The target was a bacterial winged helix-turn-helix domain-containing protein.

Target sequence: PRPSEDEKEIIRIGQLEVNQLEHKVSVGGSEVVLTLKEYELLRKFLQHPGIVFSRDKLLNDIWGYEFSGETRTVDVHIRTLRQKLGEAGELIETIRGVGYRMAAVK

Starting minibinder sequence: MTEEEIIEEFDEALHAARVLFPRNVATFIKYGGRDTRPIRALARVIREAEAARRRGPSAGEARRLTRRLDRGLIDLDEAVHEAYYRARQ

Computed backbone of the complex, before any changes:
């Protein structure tokens, strides 16, 4: 018996699908190749739809404290992630002055 | 996006690259990184982007340079992380 797809292995919103066990991302059935950081950003957003994450929070959670981090690297990765996701990239919302979130609907 | 917004995004991308490049290079060296190809590639894109900024780039040029700057920063970030994990072994 398999666990629910939404709870452990597969996350879906709209055309976007992430298989966490296989580390695979697809949009509209077509695989999208992400870097590790792009994938970790996407996974974090999908696990917390509607929650706004600050740039500092994302930097610490994904890049870790041992890097001398500059939050601009988060913005760079969000931009490339959105581009790779195509239309599904619109699900990642910029909350001006605060950070980023995944749209909660659908 | 409007052309003005495209140019603004380019300016932000160039600023980010100018801030991140020296820091990531320093970290790369600290962890004993060996493959300098990402460093040299990004340095070239930054110089090209700086020249374009001085001339006043078209929206098309700015958009293309933004993508190249972003890709270069991603590639350098990956090289730093690879060096970091190698150093831990």
């Amino acid at each position: 018996p398999r666990p629910s797809e939404d709870e452990k292995e597969i996350i879906r919103i709209g055309q976007l699908e992430v298989n966490q066990l296989e580390h695979k991302v697809s949009v509209g059935g077509s695989e999208v190749v992400l870097t590790l950081k792009e994938y970790e950003l996407l996974r974090k957003f999908l696990q917390h739809p509607g929650i706004v994450f600050s740039r500092d929070k994302l930097l610490n959670d994904i890049w870790g404290y041992e890097f001398s981090g500059e939050t601009r690297t988060v913005d760079v990765h969000i931009r490339t992630l959105r581009q790779k996701l195509g239309e599904a990239g619109e699900l990642i919302e910029t909350i001006r002055g605060v950070g980023y979130r995944m749209a909660a609907v659908k | 996006m409007t052309e003005e917004e495209i140019i603004e995004e380019f300016d932000e991308a160039l600023h980010a690259a100018r801030v991140l490049f020296p820091r990531n290079v320093a970290t790369f060296i600290k962890y004993g990184g060996r493959d300098t190809r990402p460093i040299r590639a990004l340095a070239r894109v930054i110089r090209e982007a700086e020249a374009a900024r001085r001339r006043g780039p078209s929206a098309g040029e700015a958009r293309r340079l933004t993508r190249r700057l972003d890709r270069g920063l991603i590639d350098l970030d990956e090289a730093v992380h690879e060096a970091y994990y190698r150093a831990r072994q």

Every structure and every effect on binding described here was predicted by computation, and none was measured.

The first mutant changed Leu20 to His in the binder's first helix, where the leucine lay against the target's Glu70, Arg72 and Thr73. With this change, the predicted hold on the target loosened, so the starting design was retained. The histidine still touched Thr73, but it now rested on and hydrogen-bonded to the target's Tyr65. The whole binder shifted, gaining salt bridges to the target's Arg72 while losing the one between its own Arg23 and the target's Glu70. A polar ring probably fitted this site less well than leucine.

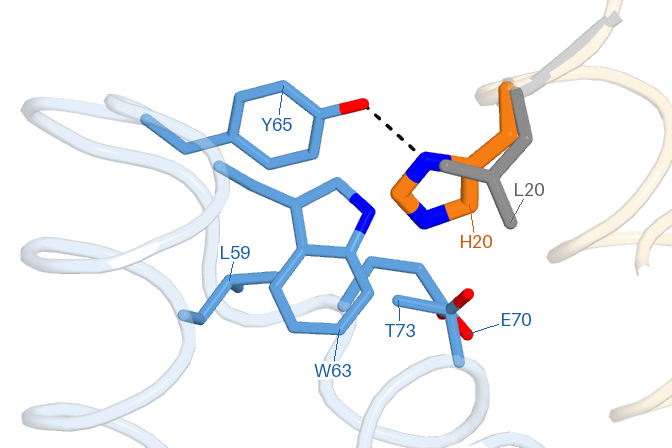
Leu20 to His near target Tyr65, Glu70 and Thr73, with the old binder laid onto the new pose and the old side chain gray, the new one orange and target residues blue. Here and below, any dashes link polar atoms that lie close in one sampled model; the text follows the consensus of the predictions, so the two can differ.

The next mutant changed His81 to Arg in the binder's third helix. The histidine hydrogen-bonded to the target's Lys37 and leaned on both that lysine and Phe67. For the binder carrying arginine, the computed association was less favorable than for the starting design, and the change was dropped. No reliable pose emerged, so the new contacts were unknown. Arginine cannot accept a hydrogen bond as histidine can, and its positive charge may have been unwelcome beside a lysine.

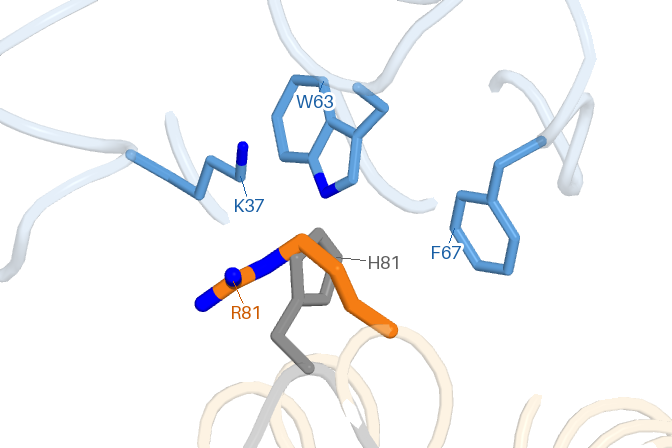
His81 to Arg, with the target's Lys37, Trp63 and Phe67.

Further along the third helix, a mutant changed Tyr84 to Leu. The tyrosine had rested against Glu66 in a target loop. This change was predicted to leave the binder binding more tightly, and the mutant became the best design so far. The leucine lay against the neighboring Phe67 instead. A nonpolar side chain on an aromatic ring plausibly buried more hydrophobic surface than the tyrosine had beside a charged glutamate.

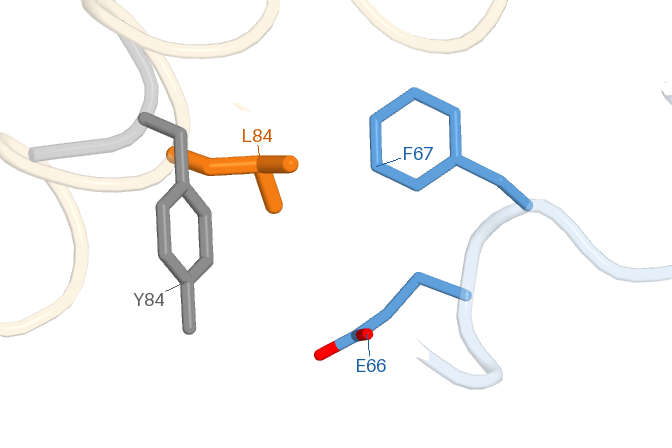
Tyr84 to Leu, with the target's Glu66 and Phe67.

With Leu84 in place, the next change was Ile74 to Met. This third-helix isoleucine sat against Val76, His77 and Thr80 on a target helix. The modelled hold loosened greatly, and isoleucine was kept. The mutant could not be placed on the target with confidence. Methionine is also hydrophobic, but it is longer and more flexible, so the site seemed to need a particular shape.

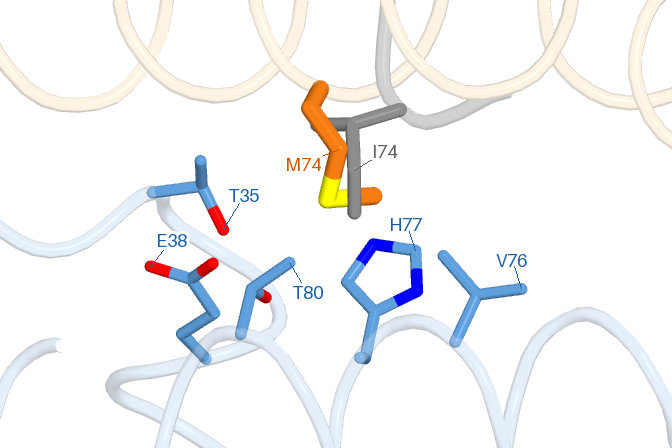
Ile74 to Met, with target residues including Val76, His77 and Thr80.

Another mutant changed Ile74 to Leu, replacing the same contact with the target's Val76, His77 and Thr80. Its predicted association was strongly disfavored relative to the best design so far, and it was discarded. Again the pose was too uncertain to interpret. Leucine has the same atoms as isoleucine but branches one carbon further from the backbone, which suggested that the site preferred bulk held close to the helix.

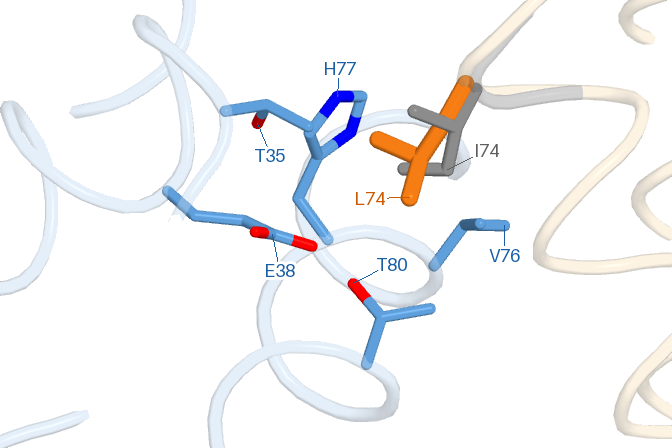
Ile74 to Leu, laid onto the earlier design's pose, with target residues including Val76, His77 and Thr80.

The adjacent binder position was changed next, Leu73 to Ile. The leucine touched the target's Val76. The binder was expected to bind more tightly as a result, and this mutant, carrying Ile73 and Leu84, became the best design so far. The isoleucine touched the same valine, while the binder's Glu78 eased away from the target's Thr35. The contacts did not explain the gain, although a closer fit against the valine was possible.

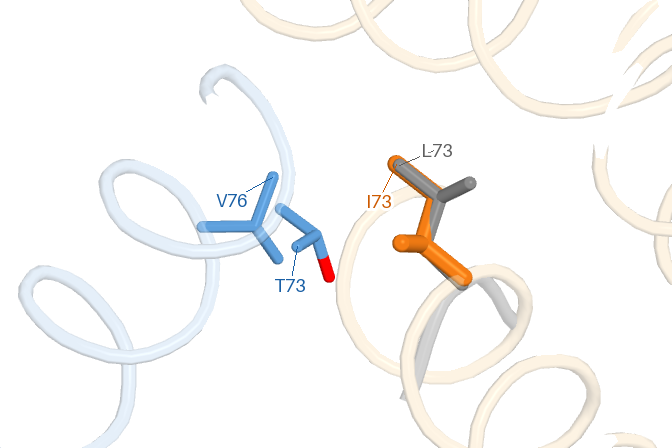
Leu73 to Ile, with the target's Thr73 and Val76.

The following mutant changed Glu78 to Pro in the third helix, where the glutamate now only grazed Thr35 in a target loop. With proline, the computed hold became much looser, and the change was rejected. Proline made no lasting contact with the target, and the binder moved. In its first helix, His15 lost its hydrogen bond to the target's Arg72, and Val19 slid from Arg72 to Glu70. Proline cannot donate a backbone hydrogen bond, so it probably distorted the third helix and disturbed contacts well beyond its own position.

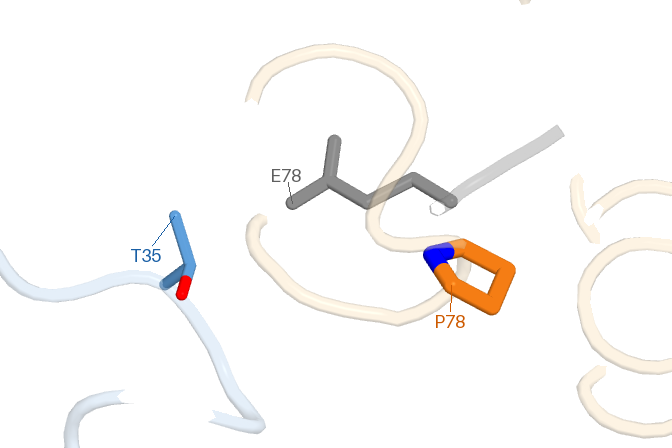
Glu78 to Pro, with the target's Thr35.

In the first helix, a mutant changed Arg23 to Lys. The arginine had formed a salt bridge with the target's Glu70 in the starting design, but by now it simply rested against that residue. The predicted association was on par with that of the best design so far, which kept its arginine. Lysine made the same contact, suggesting that either long, positively charged side chain could serve beside this acidic loop residue.

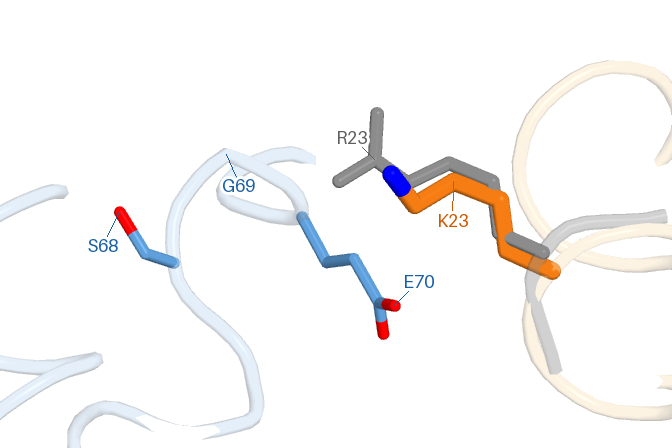
Arg23 to Lys, with the target's Ser68, Gly69 and Glu70.

Next came Glu78 to Asp, at the binder position that brushed the target's Thr35. This change probably left the binder binding less tightly, by the prediction, and it was not kept. Aspartate had no consistent contact with the target. The loss of so faint a touch hardly explained the result, but aspartate is also less favorable in a helix than glutamate, which may have mattered here.

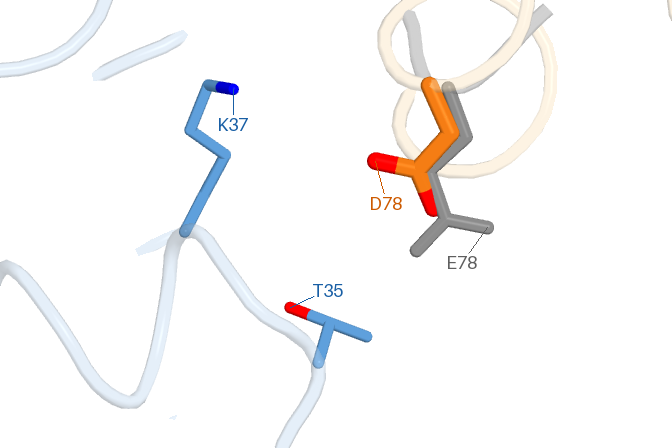
Glu78 to Asp, with the target's Thr35 and Lys37.

A further mutant changed Ile74 to Pro, at the third-helix site facing the target's Val76, His77 and Thr80. The modelled hold loosened, though less than with methionine or leucine, and isoleucine stayed. Proline preserved those contacts. The binder's Asp77 gained a salt bridge to the target's Lys37 and its Glu78 engaged Thr35 and the backbone of Leu36, but its Asp70 came away from Val76 and Thr80. The compact ring may have fitted where longer-reaching side chains did not, while straining the helix.

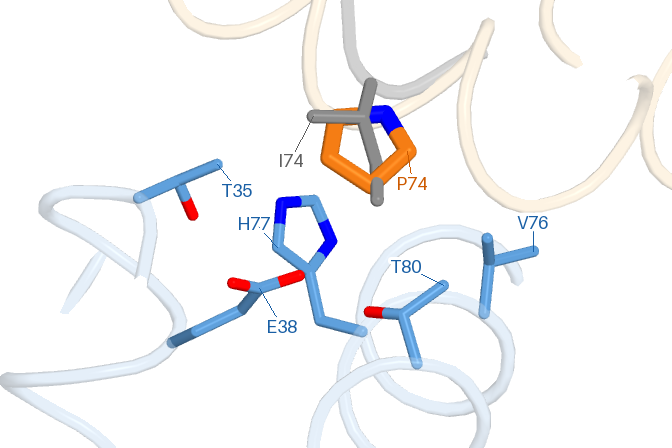
Ile74 to Pro, with target residues including Val76, His77 and Thr80.

The next mutant changed Val80 to Trp in the third helix, where the valine met the target's Phe67. For this binder, the computed association was disfavored relative to the best design so far, so valine remained. Tryptophan still lay on Phe67, but the distant hydrogen bond from the binder's His15 to the target's Arg72 disappeared. The large ring found no new partner and may have nudged the binder out of its preferred seating.

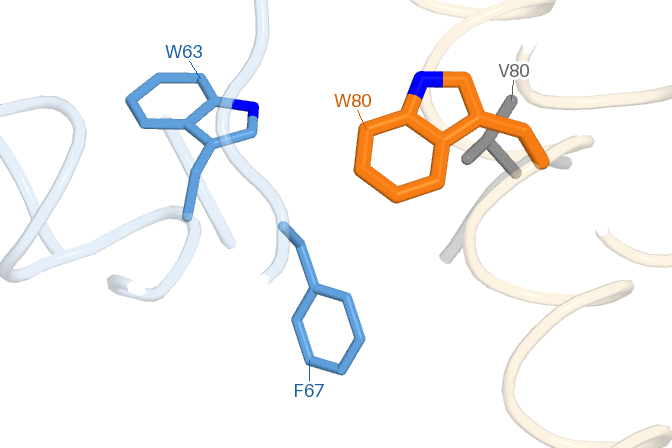
Val80 to Trp, with the target's Trp63 and Phe67.

Another third-helix mutant changed Asp77 to Glu. The aspartate hydrogen-bonded to the target's Trp63 and lay against its His77. The binder was predicted to bind about as tightly as before, and the change was not adopted. The longer glutamate hydrogen-bonded to the target's Trp63, Thr73 and His77, and the binder's Arg67 touched the target's Gln83. However, the binder's His81 lost its hydrogen bond to the target's Lys37, so gains and losses may have cancelled.

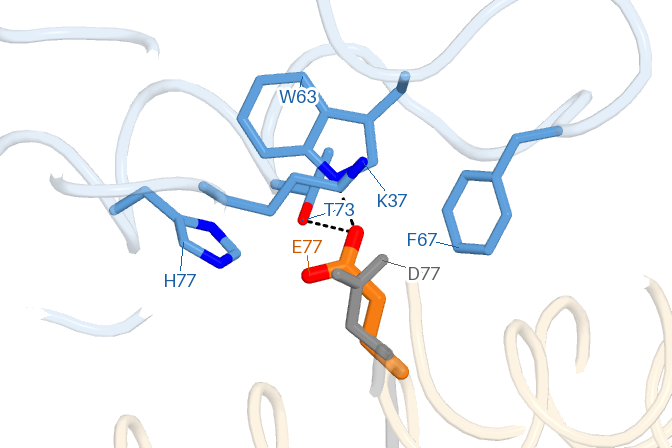
Asp77 to Glu, with target residues including Lys37, Trp63, Thr73 and His77.

Back in the first helix, a mutant changed Ala13 to Ile. The alanine lay just within reach of the target's Arg79. With isoleucine, the predicted hold loosened sharply, and alanine was retained. The larger side chain only skimmed the target's Val76 and Arg79. Elsewhere, the binder's Glu9 gained a salt bridge to Arg79 and its Glu78 settled on Thr35, while its Val19 left the target's Arg72. These contacts did not account for so large a loss, though the extra bulk may have crowded the binder's own helices.

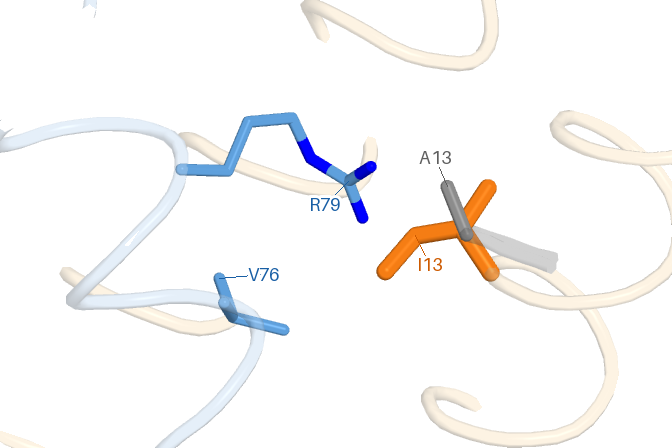
Ala13 to Ile, with the target's Val76 and Arg79.

The next change was Glu78 to Trp, again replacing the binder's faint contact with the target's Thr35. The modelled association was far less favorable than that of the best design so far, and the mutant was set aside. Tryptophan reached the target's Leu36, but the binder's His81 lost its hydrogen bond to Lys37 and its Leu84 left Phe67. The ring probably pushed this end of the helix out of place. Taken with proline and aspartate, this suggested that the position needed a flexible, helix-friendly residue that left its neighbors undisturbed.

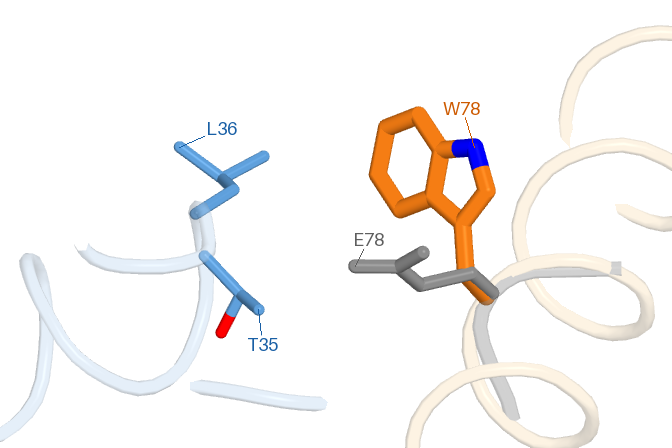
Glu78 to Trp, with the target's Thr35 and Leu36.

Another mutant changed Asp70 to Asn in the third helix. The aspartate formed a salt bridge with the target's Arg79 and rested on Val76 and Thr80. The binder was expected to bind much less tightly after this change, so aspartate was kept. Asparagine maintained the packing but lost the salt bridge, and a new one from the binder's Glu12 to Arg79 did not make up the difference. Because aspartate and asparagine are nearly the same shape, the negative charge was the likely requirement.

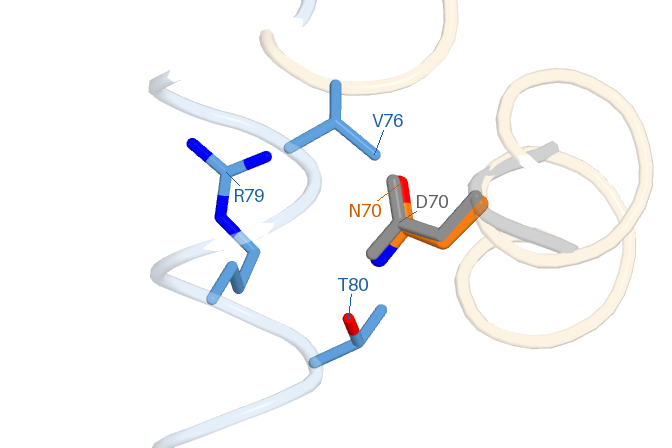
Asp70 to Asn, with the target's Val76, Arg79 and Thr80.

In the first helix, a mutant changed Leu20 to Met, where the leucine still lay against the target's Glu70, Arg72 and Thr73. The computed hold loosened greatly, and the change was discarded. Methionine did not stay in contact with the target, and the binder shifted. Its Glu9 gained salt bridges to the target's Arg72 and Arg79, but its His15 and Val19 lost their contacts with Arg72. Since histidine had also moved the binder, leucine's branched, nonpolar shape probably helped to seat the first helix.

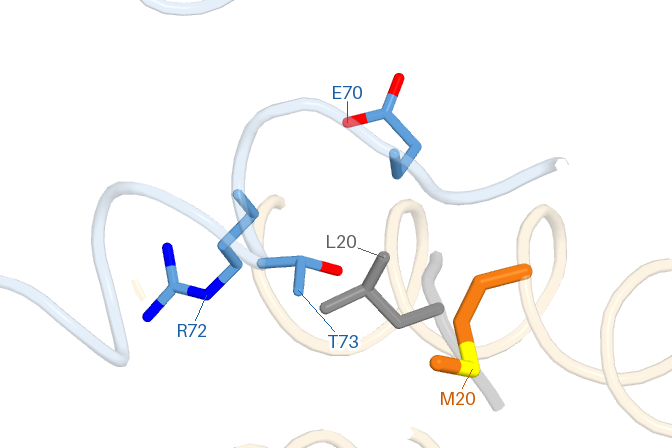
Leu20 to Met, with the target's Glu70, Arg72 and Thr73.

The best design overall carried Tyr84 to Leu and Leu73 to Ile. It was predicted to bind far better than the starting design, and its interface was modelled with confidence.

Final sequence: MTEEEIIEEFDEALHAARVLFPRNVATFIKYGGRDTRPIRALARVIREAEAARRRGPSAGEARRLTRRLDRGIIDLDEAVHEALYRARQ

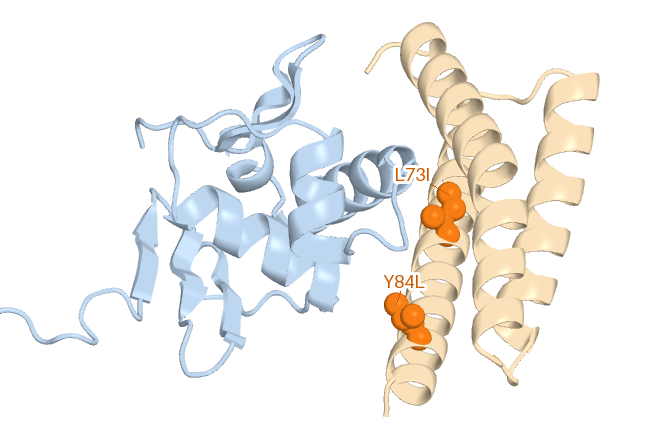
The whole final complex, with the target pale blue, the binder pale orange and the changed side chains, Ile73 and Leu84, as orange spheres.

For this target, the predictions favored a binder whose third helix presented closely fitted hydrophobic side chains: Ile73 and Ile74 around the target's Val76, and Val80 and Leu84 against its Phe67. They also favored a negative charge at binder position 70 facing the target's Arg79, either acidic residue at position 77 facing Trp63, and histidine at position 81 beside Lys37. In the binder's first helix, they favored Leu20 against the target's Glu70, Arg72 and Thr73, with arginine or lysine at position 23. The hydrogen bond from the binder's His15 to the target's Arg72 was never tested directly, but it vanished in several mutants predicted to bind less well.

The predictions disfavored proline in the third helix, added bulk at binder positions 13, 78 and 80, a shorter acid at 78, a neutral amide at 70 and arginine at 81. They also disfavored swapping Leu20 or Ile74 for other hydrophobic residues of similar size. New hydrogen bonds and salt bridges did not by themselves improve predicted binding when established contacts were lost along the way.